# Antibody variants against a molybdopterin synthase sulfur carrier subunit

The target is the molybdopterin synthase sulfur carrier subunit from Tissierellia: MKVEVRYFATLRSKGIKKETIELPNEMQVSELLEKLNIKDEDVAILLVNGIITTSDTIIQDKDTISLFPPVGGG

The starting antibody Fv, numbered sequentially along each chain: VH: EVQLQQSGTVLARPGASVKMSCEASGYDITEDPVHWVKQRPGQGLEWIGAIDAKRDRTSYIQKFKGKAKLTAVTSTTSVYMELSSLTNEDSAVYYCTLDDQDNDIEYWGQGTLVTVSA VL: EIVLTQSPVTLSVTPGDSVSLSCRASRDILYALHWFQQTSHESPRLLIKYVYYRASGIPSRFSGSGSGTDFTLSINSVETEDFGMYFCQQSYTPTATFGGGTKLEIK

Modelled complex:
Amino acid sequence: MKVEVRYFATLRSKGIKKETIELPNEMQVSELLEKLNIKDEDVAILLVNGIITTSDTIIQDKDTISLFPPVGGG
Amino acid sequence: EVQLQQSGTVLARPGASVKMSCEASGYDITEDPVHWVKQRPGQGLEWIGAIDAKRDRTSYIQKFKGKAKLTAVTSTTSVYMELSSLTNEDSAVYYCTLDDQDNDIEYWGQGTLVTVSA
Amino acid sequence: EIVLTQSPVTLSVTPGDSVSLSCRASRDILYALHWFQQTSHESPRLLIKYVYYRASGIPSRFSGSGSGTDFTLSINSVETEDFGMYFCQQSYTPTATFGGGTKLEIK
């Protein structure tokens, strides 16, 4: 299955705004974040297909996952 | 350069239907959903619905279920909205919008004016 | 159905004043709150998404704060081009509703 990951603000520090990732099976967002070496504390807002959700959400084929980092004093 | 070009002004009678278009040039409409917004003269913004061509899904606010119908033609990067059983309450400007998250920008069409009069 | 209530309905200020516009949600929407501006008879434009993130090209005098049910758009030192309508929008649900708007007008 293929999913798209979109990075915002400081999560773009490696110069990547988005990438397509091929996954062997459905998994929780938390498992995907581990594969990407992204800690839960580095993500303040998590979207799946434009809808805010939590990291226990199951990723499906063609999903778009958007990651926003914490902002100071917010 | 991304542009959302909407079809021209419609003058319609009560009870008729109208189908308006939104052509996205420079953008693949399967990247992000296209949304539709209503604005009556001198009034605020009212969200109608969205079409997610990538996932073959449409969503509507309850008021517009059965009233509005959204379709997409990905080969021409166009989205259409059909409004049925028109009344004076449907006289408004209708916008299509698209959020380009990669570039932190939201595109809005110029609007389509629909005027419903006897 | 999520209802967004904007206040005040109208805010009259002099250029150079700093202002705050309120948007209150009928239920917790976390950070799924966006701000739009509509000046003159043009299409609305996005100012801020997800409470804090200014859209491309938006001046730093615009900032957002809040979470949950209470949100604020702040304009530090209003400029003449800032007069117009301001709308909040939620995207917590797929049915992305708008607030009723705040009119920012010259005093």
């Amino acid at each position: 299955m293929k999913v798209e990951v979109r990075y915002f603000a400081t999560l773009r520090s490696k110069g990547i705004k988005k990438e397509t990732i091929e996954l062997p099976n459905e998994m929780q967002v938390s498992e995907l974040l581990e594969k990407l070496n992204i800690k839960d504390e580095d993500v303040a807002i998590l979207l799946v297909n434009g809808i805010i959700t939590t990291s226990d959400t199951i990723i499906q084929d063609k999903d778009t996952i958007s990651l926003f980092p914490p902002v100071g004093g917010g | 350069e991304v542009q959302l070009q909407q079809s021209g002004t419609v003058l319609a009678r009560p009870g008729a239907s109208v189908k308006m278009s939104c052509e996205a040039s420079g953008y693949d409409i399967t990247e992000d959903p296209v949304h539709w917004v209503k604005q009556r003269p001198g009034q605020g913004l009212e969200w109608i619905g969205a079409i997610d061509a990538k996932r073959d899904r449409t969503s509507y606010i309850q008021k517009f279920k059965g009233k509005a119908k959204l379709t997409a033609v990905t080969s021409t990067t166009s989205v259409y909205m059909e409004l049925s059983s028109l009344t004076n309450e449907d006289s408004a400007v209708y916008y299509c919008t698209l959020d380009d998250q990669d570039n932190d920008i939201e595109y809005w069409g110029q609007g389509t004016l629909v005027t419903v009069s006897a | 159905e999520i209802v967004l209530t904007q206040s005040p309905v109208t805010l009259s200020v002099t250029p150079g004043d700093s202002v705050s516009l309120s948007c209150r949600a009928s239920r917790d929407i976390l950070y799924a709150l966006h701000w739009f501006q509509q000046t003159s008879h043009e299409s609305p434009r996005l100012l801020i998404k997800y409470v804090y993130y200014r859209a491309s090209g938006i001046p730093s005098r615009f900032s957002g704060s809040g979470s949950g049910t209470d949100f604020t758009l702040s304009i530090n030192s209003v400029e003449t081009e800032d007069f117009g309508m301001y709308f909040c929008q939620q995207s917590y649900t797929p049915t992305a509703t708008f607030g009723g708007g705040t009119k920012l007008e010259i005093k």

All structures and binding outcomes here are predictions from modeled complexes, not measurements.

## 1. VL position 31

Is a variant with histidine in place of VL Tyr31, in CDR-L1, predicted to bind better than the starting design, worse, or the same?

Better, and it becomes the parent, the design on which the next variant is built. Histidine packs against target Ile45 as tyrosine did, so a smaller ring seems sufficient here. Elsewhere, VH Asn103 gains a hydrogen bond to target Lys17, while VL Tyr50 loses touch with target Ile45. These shifts do not clearly explain the gain.

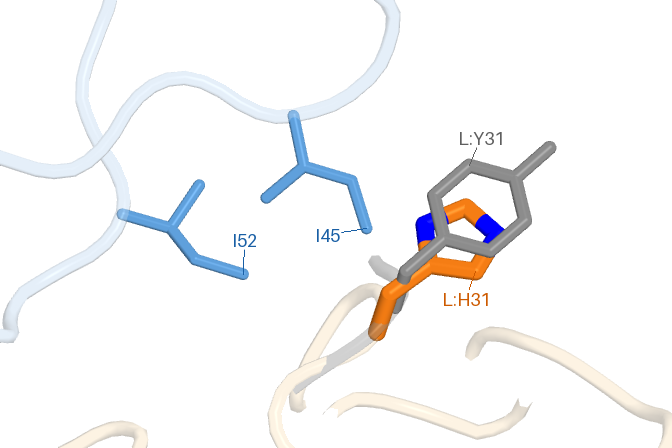
Histidine in place of VL Tyr31 near target Ile45 and Ile52, with the old side chain gray, the new one orange and target residues blue. Only one of the repeated predictions is pictured each time, with dashes for its possible hydrogen bonds; the description keeps to bonds found in a majority of the models.

## 2. VH positions 31 and 55, VL position 50

Would a variant with histidine in place of VH Glu31, tyrosine in place of VH Arg55 and serine in place of VL Tyr50 be expected to beat the parent?

No, it would probably fall far short, and the parent stays. The model cannot place this variant reliably, so only the old contacts offer clues. Glu31 forms a salt bridge with target Lys18, Arg55 hydrogen-bonds to target Asn49, Thr64 and the Lys62 backbone, and Tyr50 covers target Leu47 and Phe68. Disturbing polar and nonpolar contacts together may be too much, but no single substitution can be blamed.

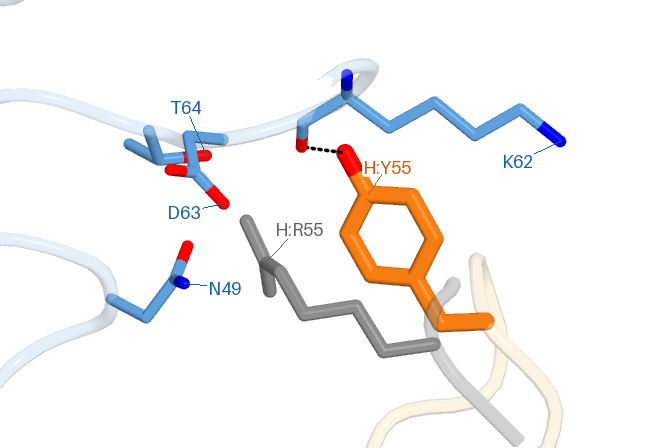
Tyrosine in place of VH Arg55, with target Asn49, Lys62, Asp63 and Thr64.

## 3. VH positions 32 and 104, VL position 92

Are glutamate in place of VH Asp32, threonine in place of VH Asp104 and asparagine in place of VL Tyr92 a good or bad idea for predicted binding?

A bad one: it drops sharply, and the parent is kept. Glu32 preserves the salt bridge to target Arg6, but neutral Thr104 cannot replace the one to target Arg12. VH Glu31 also loses its hold on target Arg6 and Lys18, and Asn92 gives up a marginal contact with target Ile51. Weaker charge pairing is a plausible cause, though the substitutions are not tested separately.

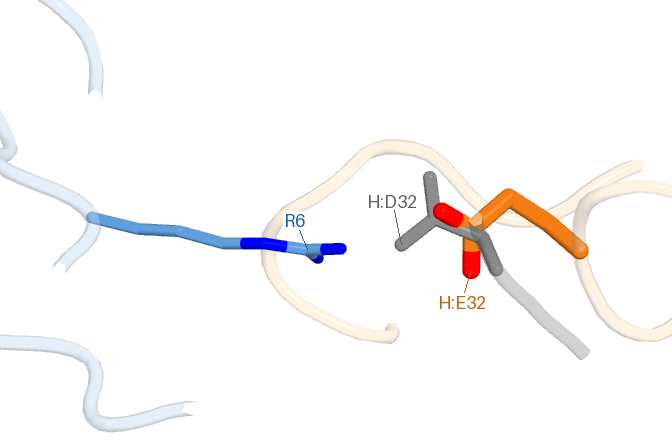
Glutamate in place of VH Asp32, with target Arg6.

## 4. VH position 105

With threonine in place of VH Ile105, is modeled binding tighter, looser or the same?

Tighter, and this variant becomes the parent. Neither residue makes a stable contact with the target, so the contacts cannot account for the gain. A smaller, more polar side chain might influence how CDR-H3 sits, but that is conjecture.

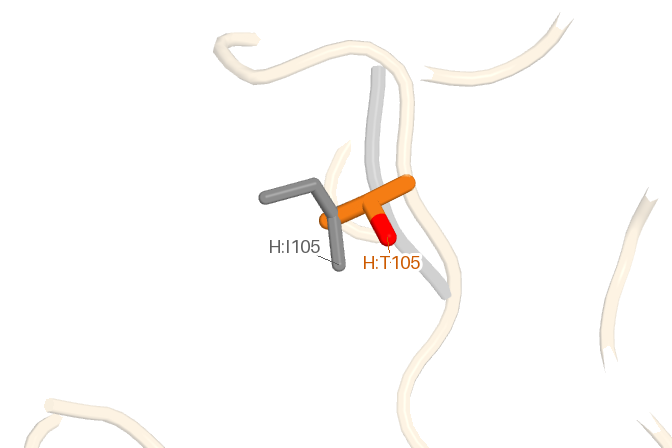
Threonine in place of VH Ile105, with no target residue close enough to show.

## 5. VH position 101

Does predicted binding go up, go down or stay flat with glutamate in place of VH Gln101?

It stays about flat, so the parent is unchanged. In CDR-H3, glutamate turns a hydrogen bond with target Arg6 into a salt bridge and adds a hydrogen bond to target Ser66. Packing on target Arg6 and Phe8 persists. The cost of stripping water from a charged group may offset the new attraction.

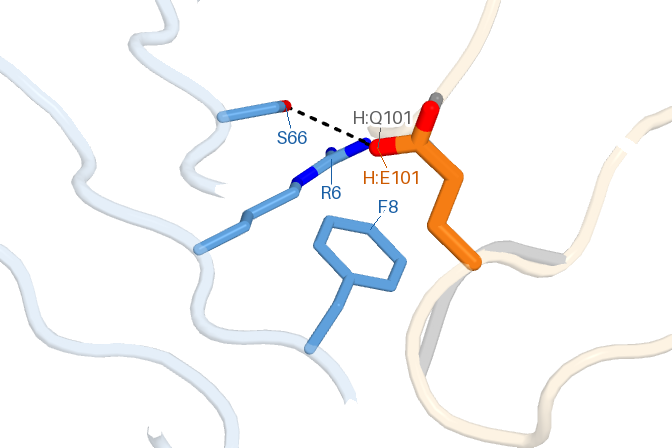
Glutamate in place of VH Gln101, with target Arg6, Phe8 and Ser66.

## 6. VL position 91

How does computed binding shift, if at all, with glutamine in place of VL Ser91?

It shifts downward, and serine stays. This CDR-L3 serine only grazes target Gly50 and Ile51, and glutamine grazes Gly50 alone. So small a change in contact explains little, although the longer side chain may fit the loop less well.

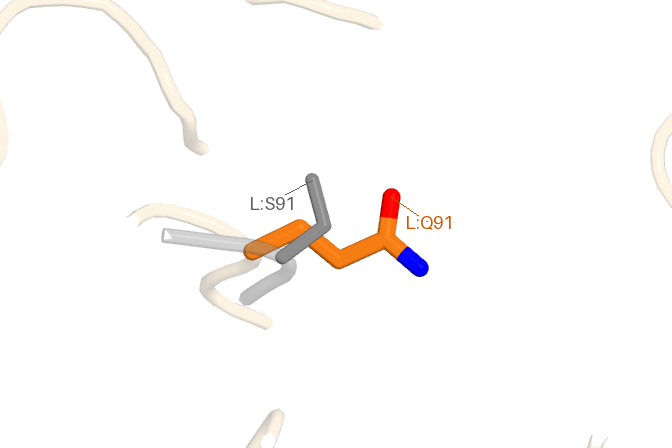
Glutamine in place of VL Ser91, with no target residue near enough to draw.

## 7. VL position 93

Is glycine in place of VL Thr93 predicted to be better, worse or a tie?

Roughly a tie, and it is not carried forward. Both residues merely brush target Ile51. VL Tyr50 and Tyr92 pick up packing on target Ile45 and Ile52 respectively, while VL Pro94 loses its packing on target Ile51. The threonine side chain appears to contribute little.

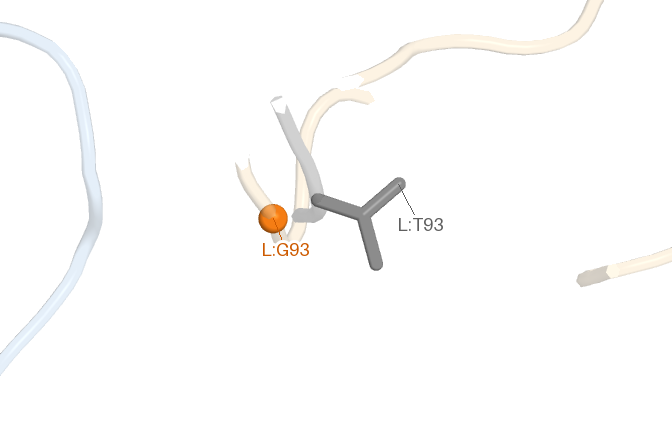
Glycine in place of VL Thr93, with no target residue close enough to show.

## 8. VH position 102, VL positions 53, 91 and 92

Suppose a variant has arginine in place of VH Asp102, phenylalanine in place of VL Tyr53, leucine in place of VL Ser91 and tryptophan in place of VL Tyr92. Would it be expected to outdo the parent?

No, it is predicted to be far worse and is set aside. No dependable binding arrangement emerges. Asp102 forms a salt bridge with target Lys18 and a backbone hydrogen bond to target Lys17, so arginine would bring positive charge to a positive patch. Leucine and tryptophan also add bulk to CDR-L3, and phenylalanine removes a hydroxyl near target Pro69. Repulsion or crowding could be responsible, but their effects cannot be separated.

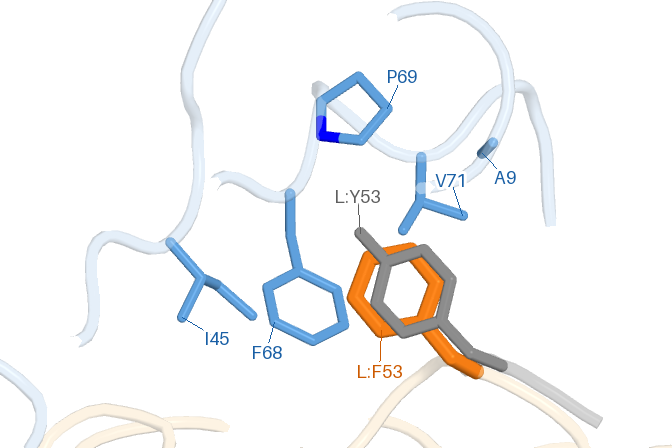
Phenylalanine in place of VL Tyr53, with target Ala9, Ile45, Phe68, Pro69 and Val71.

## 9. VH position 55

Is glutamine in place of VH Arg55 a good or bad idea for predicted affinity?

A bad one: affinity falls steeply, and arginine is retained. From CDR-H2, arginine packs on target Asn49 and hydrogen-bonds to target Asn49, Thr64 and the Lys62 backbone. Glutamine keeps only the backbone bond, and a new bond from VH Lys54 to target Thr64 does not make up the loss. Arginine's reach and its broad, hydrogen-donating tip probably let it span this polar site.

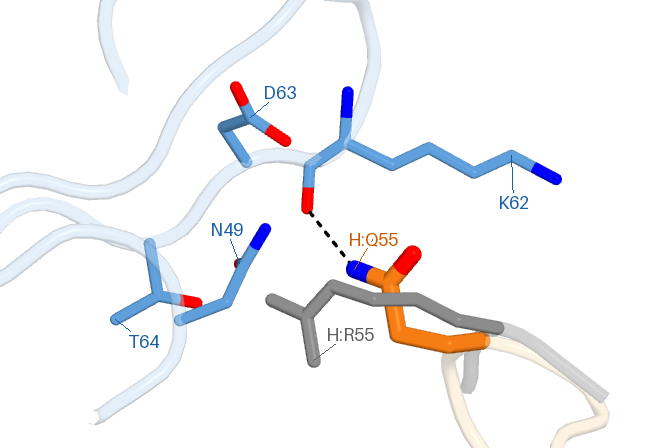
Glutamine in place of VH Arg55, with target Asn49, Lys62, Asp63 and Thr64.

## 10. VL position 53

What is the verdict on phenylalanine in place of VL Tyr53: tighter, looser or the same predicted binding?

Tighter, making this the new parent. The CDR-L2 ring loses its hydrogen bond to the backbone of target Pro69 and packs on that residue instead. It stays against target Ala9 and Phe68 but loses Val71, while VL Tyr50 regains target Ile45. This nonpolar surface seems to suit a ring without a hydroxyl. The same substitution appears in variant 8, so that result probably reflects its companions.

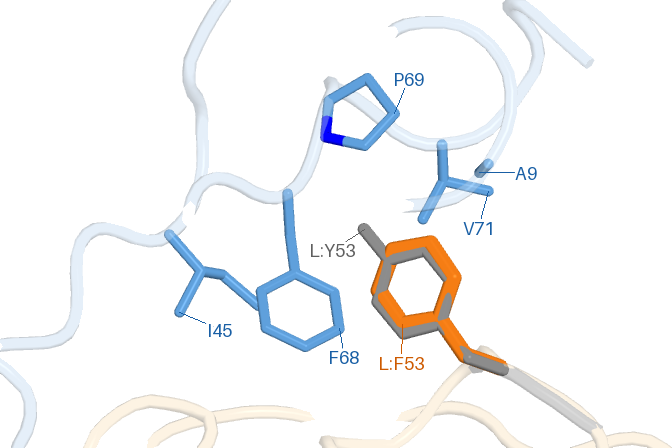
Phenylalanine in place of VL Tyr53, beside target Ala9, Ile45, Phe68, Pro69 and Val71.

## 11. VH position 101

In the current parent, does glutamate in place of VH Gln101 send computed binding up, down or nowhere?

Essentially nowhere, and the parent stands. Glutamine here already hydrogen-bonds to target Arg6 and Ser66. Glutamate keeps the Ser66 bond and both packs and pairs its charge with Arg6. As in variant 5, a new salt bridge brings no clear benefit over a neutral hydrogen bond.

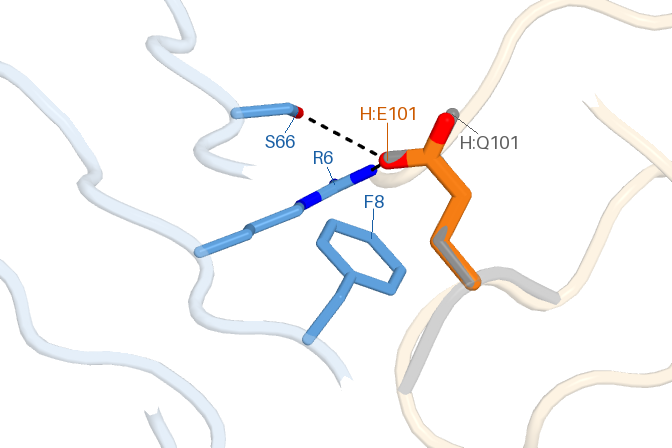
Glutamate in place of VH Gln101, beside target Arg6, Phe8 and Ser66.

## 12. VH position 55, VL positions 50, 53 and 91

How does predicted binding move with phenylalanine in place of VH Arg55, glutamate in place of VL Tyr50, leucine in place of VL Phe53 and threonine in place of VL Ser91?

Far downward, so none is kept. The modeled complex is too uncertain to read new contacts from. Phenylalanine cannot supply arginine's side-chain hydrogen bonds, and glutamate brings charge to where Tyr50 covers target Ile45, Leu47 and Phe68. Either could be costly, and the shares of Leu53 and Thr91 are unknown.

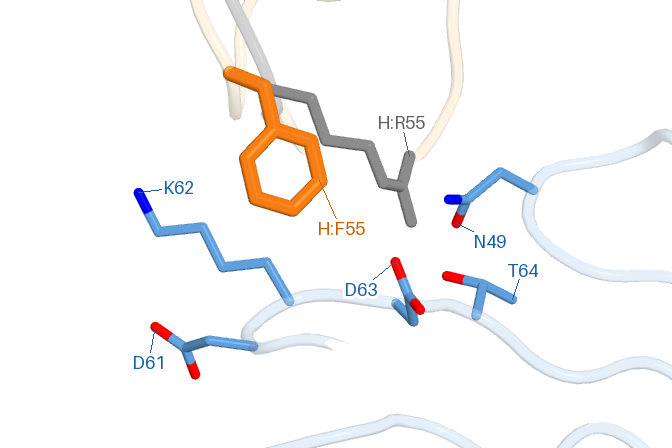
Phenylalanine in place of VH Arg55, overlaid on the parent's pose, with target Asn49, Asp61, Lys62, Asp63 and Thr64.

## 13. VH positions 101 and 102, VL position 31

Take glutamate in place of VH Gln101, valine in place of VH Asp102 and lysine in place of VL His31. Is the prediction better, worse or a tie?

Better, and all three pass into the new parent. Glu101 again pairs with target Arg6. Val102 gives up the salt bridge to target Lys18 but packs against target Arg6, Lys17 and Lys18, and takes over the backbone hydrogen bond to target Arg12 from position 101. Lys31 still packs on target Ile45.

Arginine and lysine have long hydrocarbon stems, which may explain why valine suits a positive patch. Glutamate alone makes no clear difference, so the gain presumably involves the other substitutions or the combination.

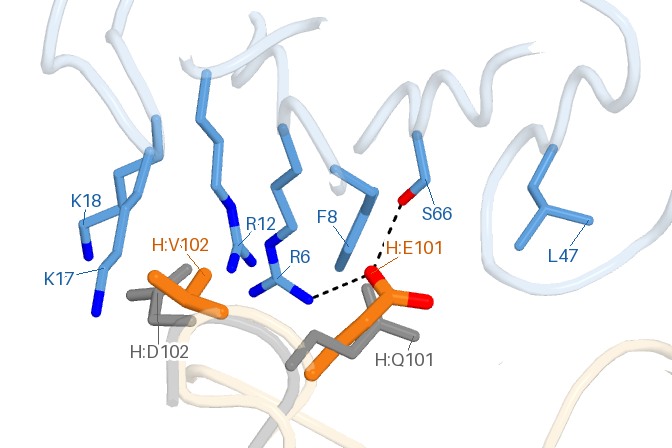
Glutamate in place of VH Gln101 and valine in place of VH Asp102, with target Arg6, Phe8, Arg12, Lys17, Lys18 and Ser66.

## 14. VH position 106, VL positions 31, 50 and 95

Would aspartate in place of VH Glu106, histidine in place of VL Lys31, isoleucine in place of VL Tyr50 and valine in place of VL Thr95 be expected to beat the parent?

Most likely yes, and this variant takes over. Ile50 keeps the packing on target Ile45, Leu47 and Phe68, suggesting that this patch needs a hydrophobic group but not necessarily a ring. VL Tyr92 packs on target Ile52 as positions 50 and 32 of VL withdraw from it, and VL Lys49 reaches target Phe68. His31 maintains contact with target Ile45, while Asp106 and Val95 make no lasting target contact. Credit cannot go to any one substitution.

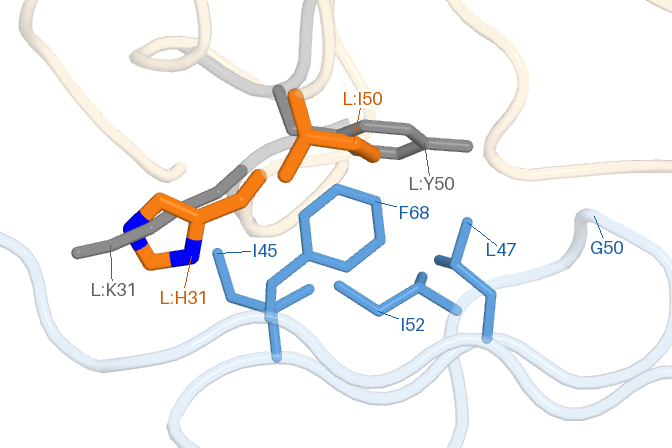
Isoleucine in place of VL Tyr50 and histidine in place of VL Lys31, with target Ile45, Leu47, Gly50, Ile52 and Phe68.

## 15. VH position 55, VL positions 32, 50 and 94

Are glutamine in place of VH Arg55, isoleucine in place of VL Ala32, glutamate in place of VL Ile50 and arginine in place of VL Pro94 a good or bad idea for modeled binding?

A bad one: it drops heavily, and the parent remains. Gln55 holds target Asn49 this time but again leaves target Thr64 to VH Lys54. Glu50 loses target Leu47 and sets a charge against target Ile45 and Phe68. Ile32 adds packing on target Ile45 and Ile52, though VL His31 loses Ile45, and Arg94 keeps contact with target Ile51. Gln55 is costly alone in variant 9, making it a likely contributor, and the poorly placed charge may add to the loss.

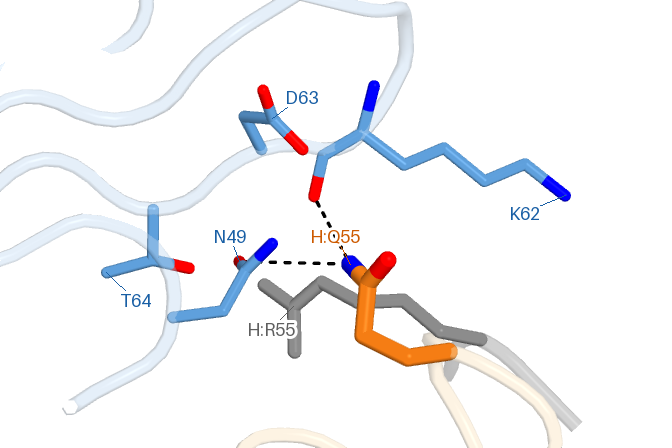
Glutamine in place of VH Arg55, beside target Asn49, Lys62, Asp63 and Thr64.

## The resulting design

Variant 14 is the best overall, with a confidently modeled interface and far better predicted binding than the start. It carries Glu101, Val102, Thr105 and Asp106 in VH, and His31, Ile50, Phe53 and Val95 in VL.

Its sequence: VH: EVQLQQSGTVLARPGASVKMSCEASGYDITEDPVHWVKQRPGQGLEWIGAIDAKRDRTSYIQKFKGKAKLTAVTSTTSVYMELSSLTNEDSAVYYCTLDDEVNDTDYWGQGTLVTVSA VL: EIVLTQSPVTLSVTPGDSVSLSCRASRDILHALHWFQQTSHESPRLLIKIVYFRASGIPSRFSGSGSGTDFTLSINSVETEDFGMYFCQQSYTPVATFGGGTKLEIK

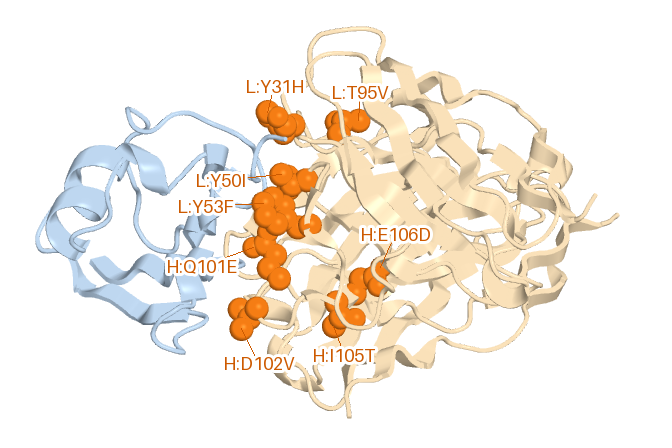
The whole final complex, with the target pale blue, the binder pale orange and side chains that differ from the start as orange spheres.

## What this target wants from a binder

At the polar site around target Asn49, Lys62 and Thr64, the predictions favor arginine at VH 55. Every variant that replaces it fares far worse, although only glutamine is tested alone.

At the target's basic patch, they favor keeping VH Glu31 and Asp32 against Arg6, and VH Asp104 against Arg12. VH 101 accepts glutamine or glutamate. VH 102 can be a small hydrophobic residue lying along target Lys17 and Lys18, whereas positive charge there is suspect.

On the target's nonpolar face, they favor phenylalanine at VL 53 against Ala9, Phe68, Pro69 and Val71, and isoleucine or tyrosine at VL 50 against Ile45, Leu47 and Phe68. Histidine at VL 31 is preferred to tyrosine beside target Ile45, while VL Leu30, Tyr92 and Pro94 cover target Ile51 and Ile52. Away from direct contact, threonine is favored at VH 105.

The predictions argue against enlarging VL Ser91, placing serine or glutamate at VL 50, and removing the acid at VH 104. Apart from glutamine at VL 91, these cautions rest on combined substitutions and are less certain.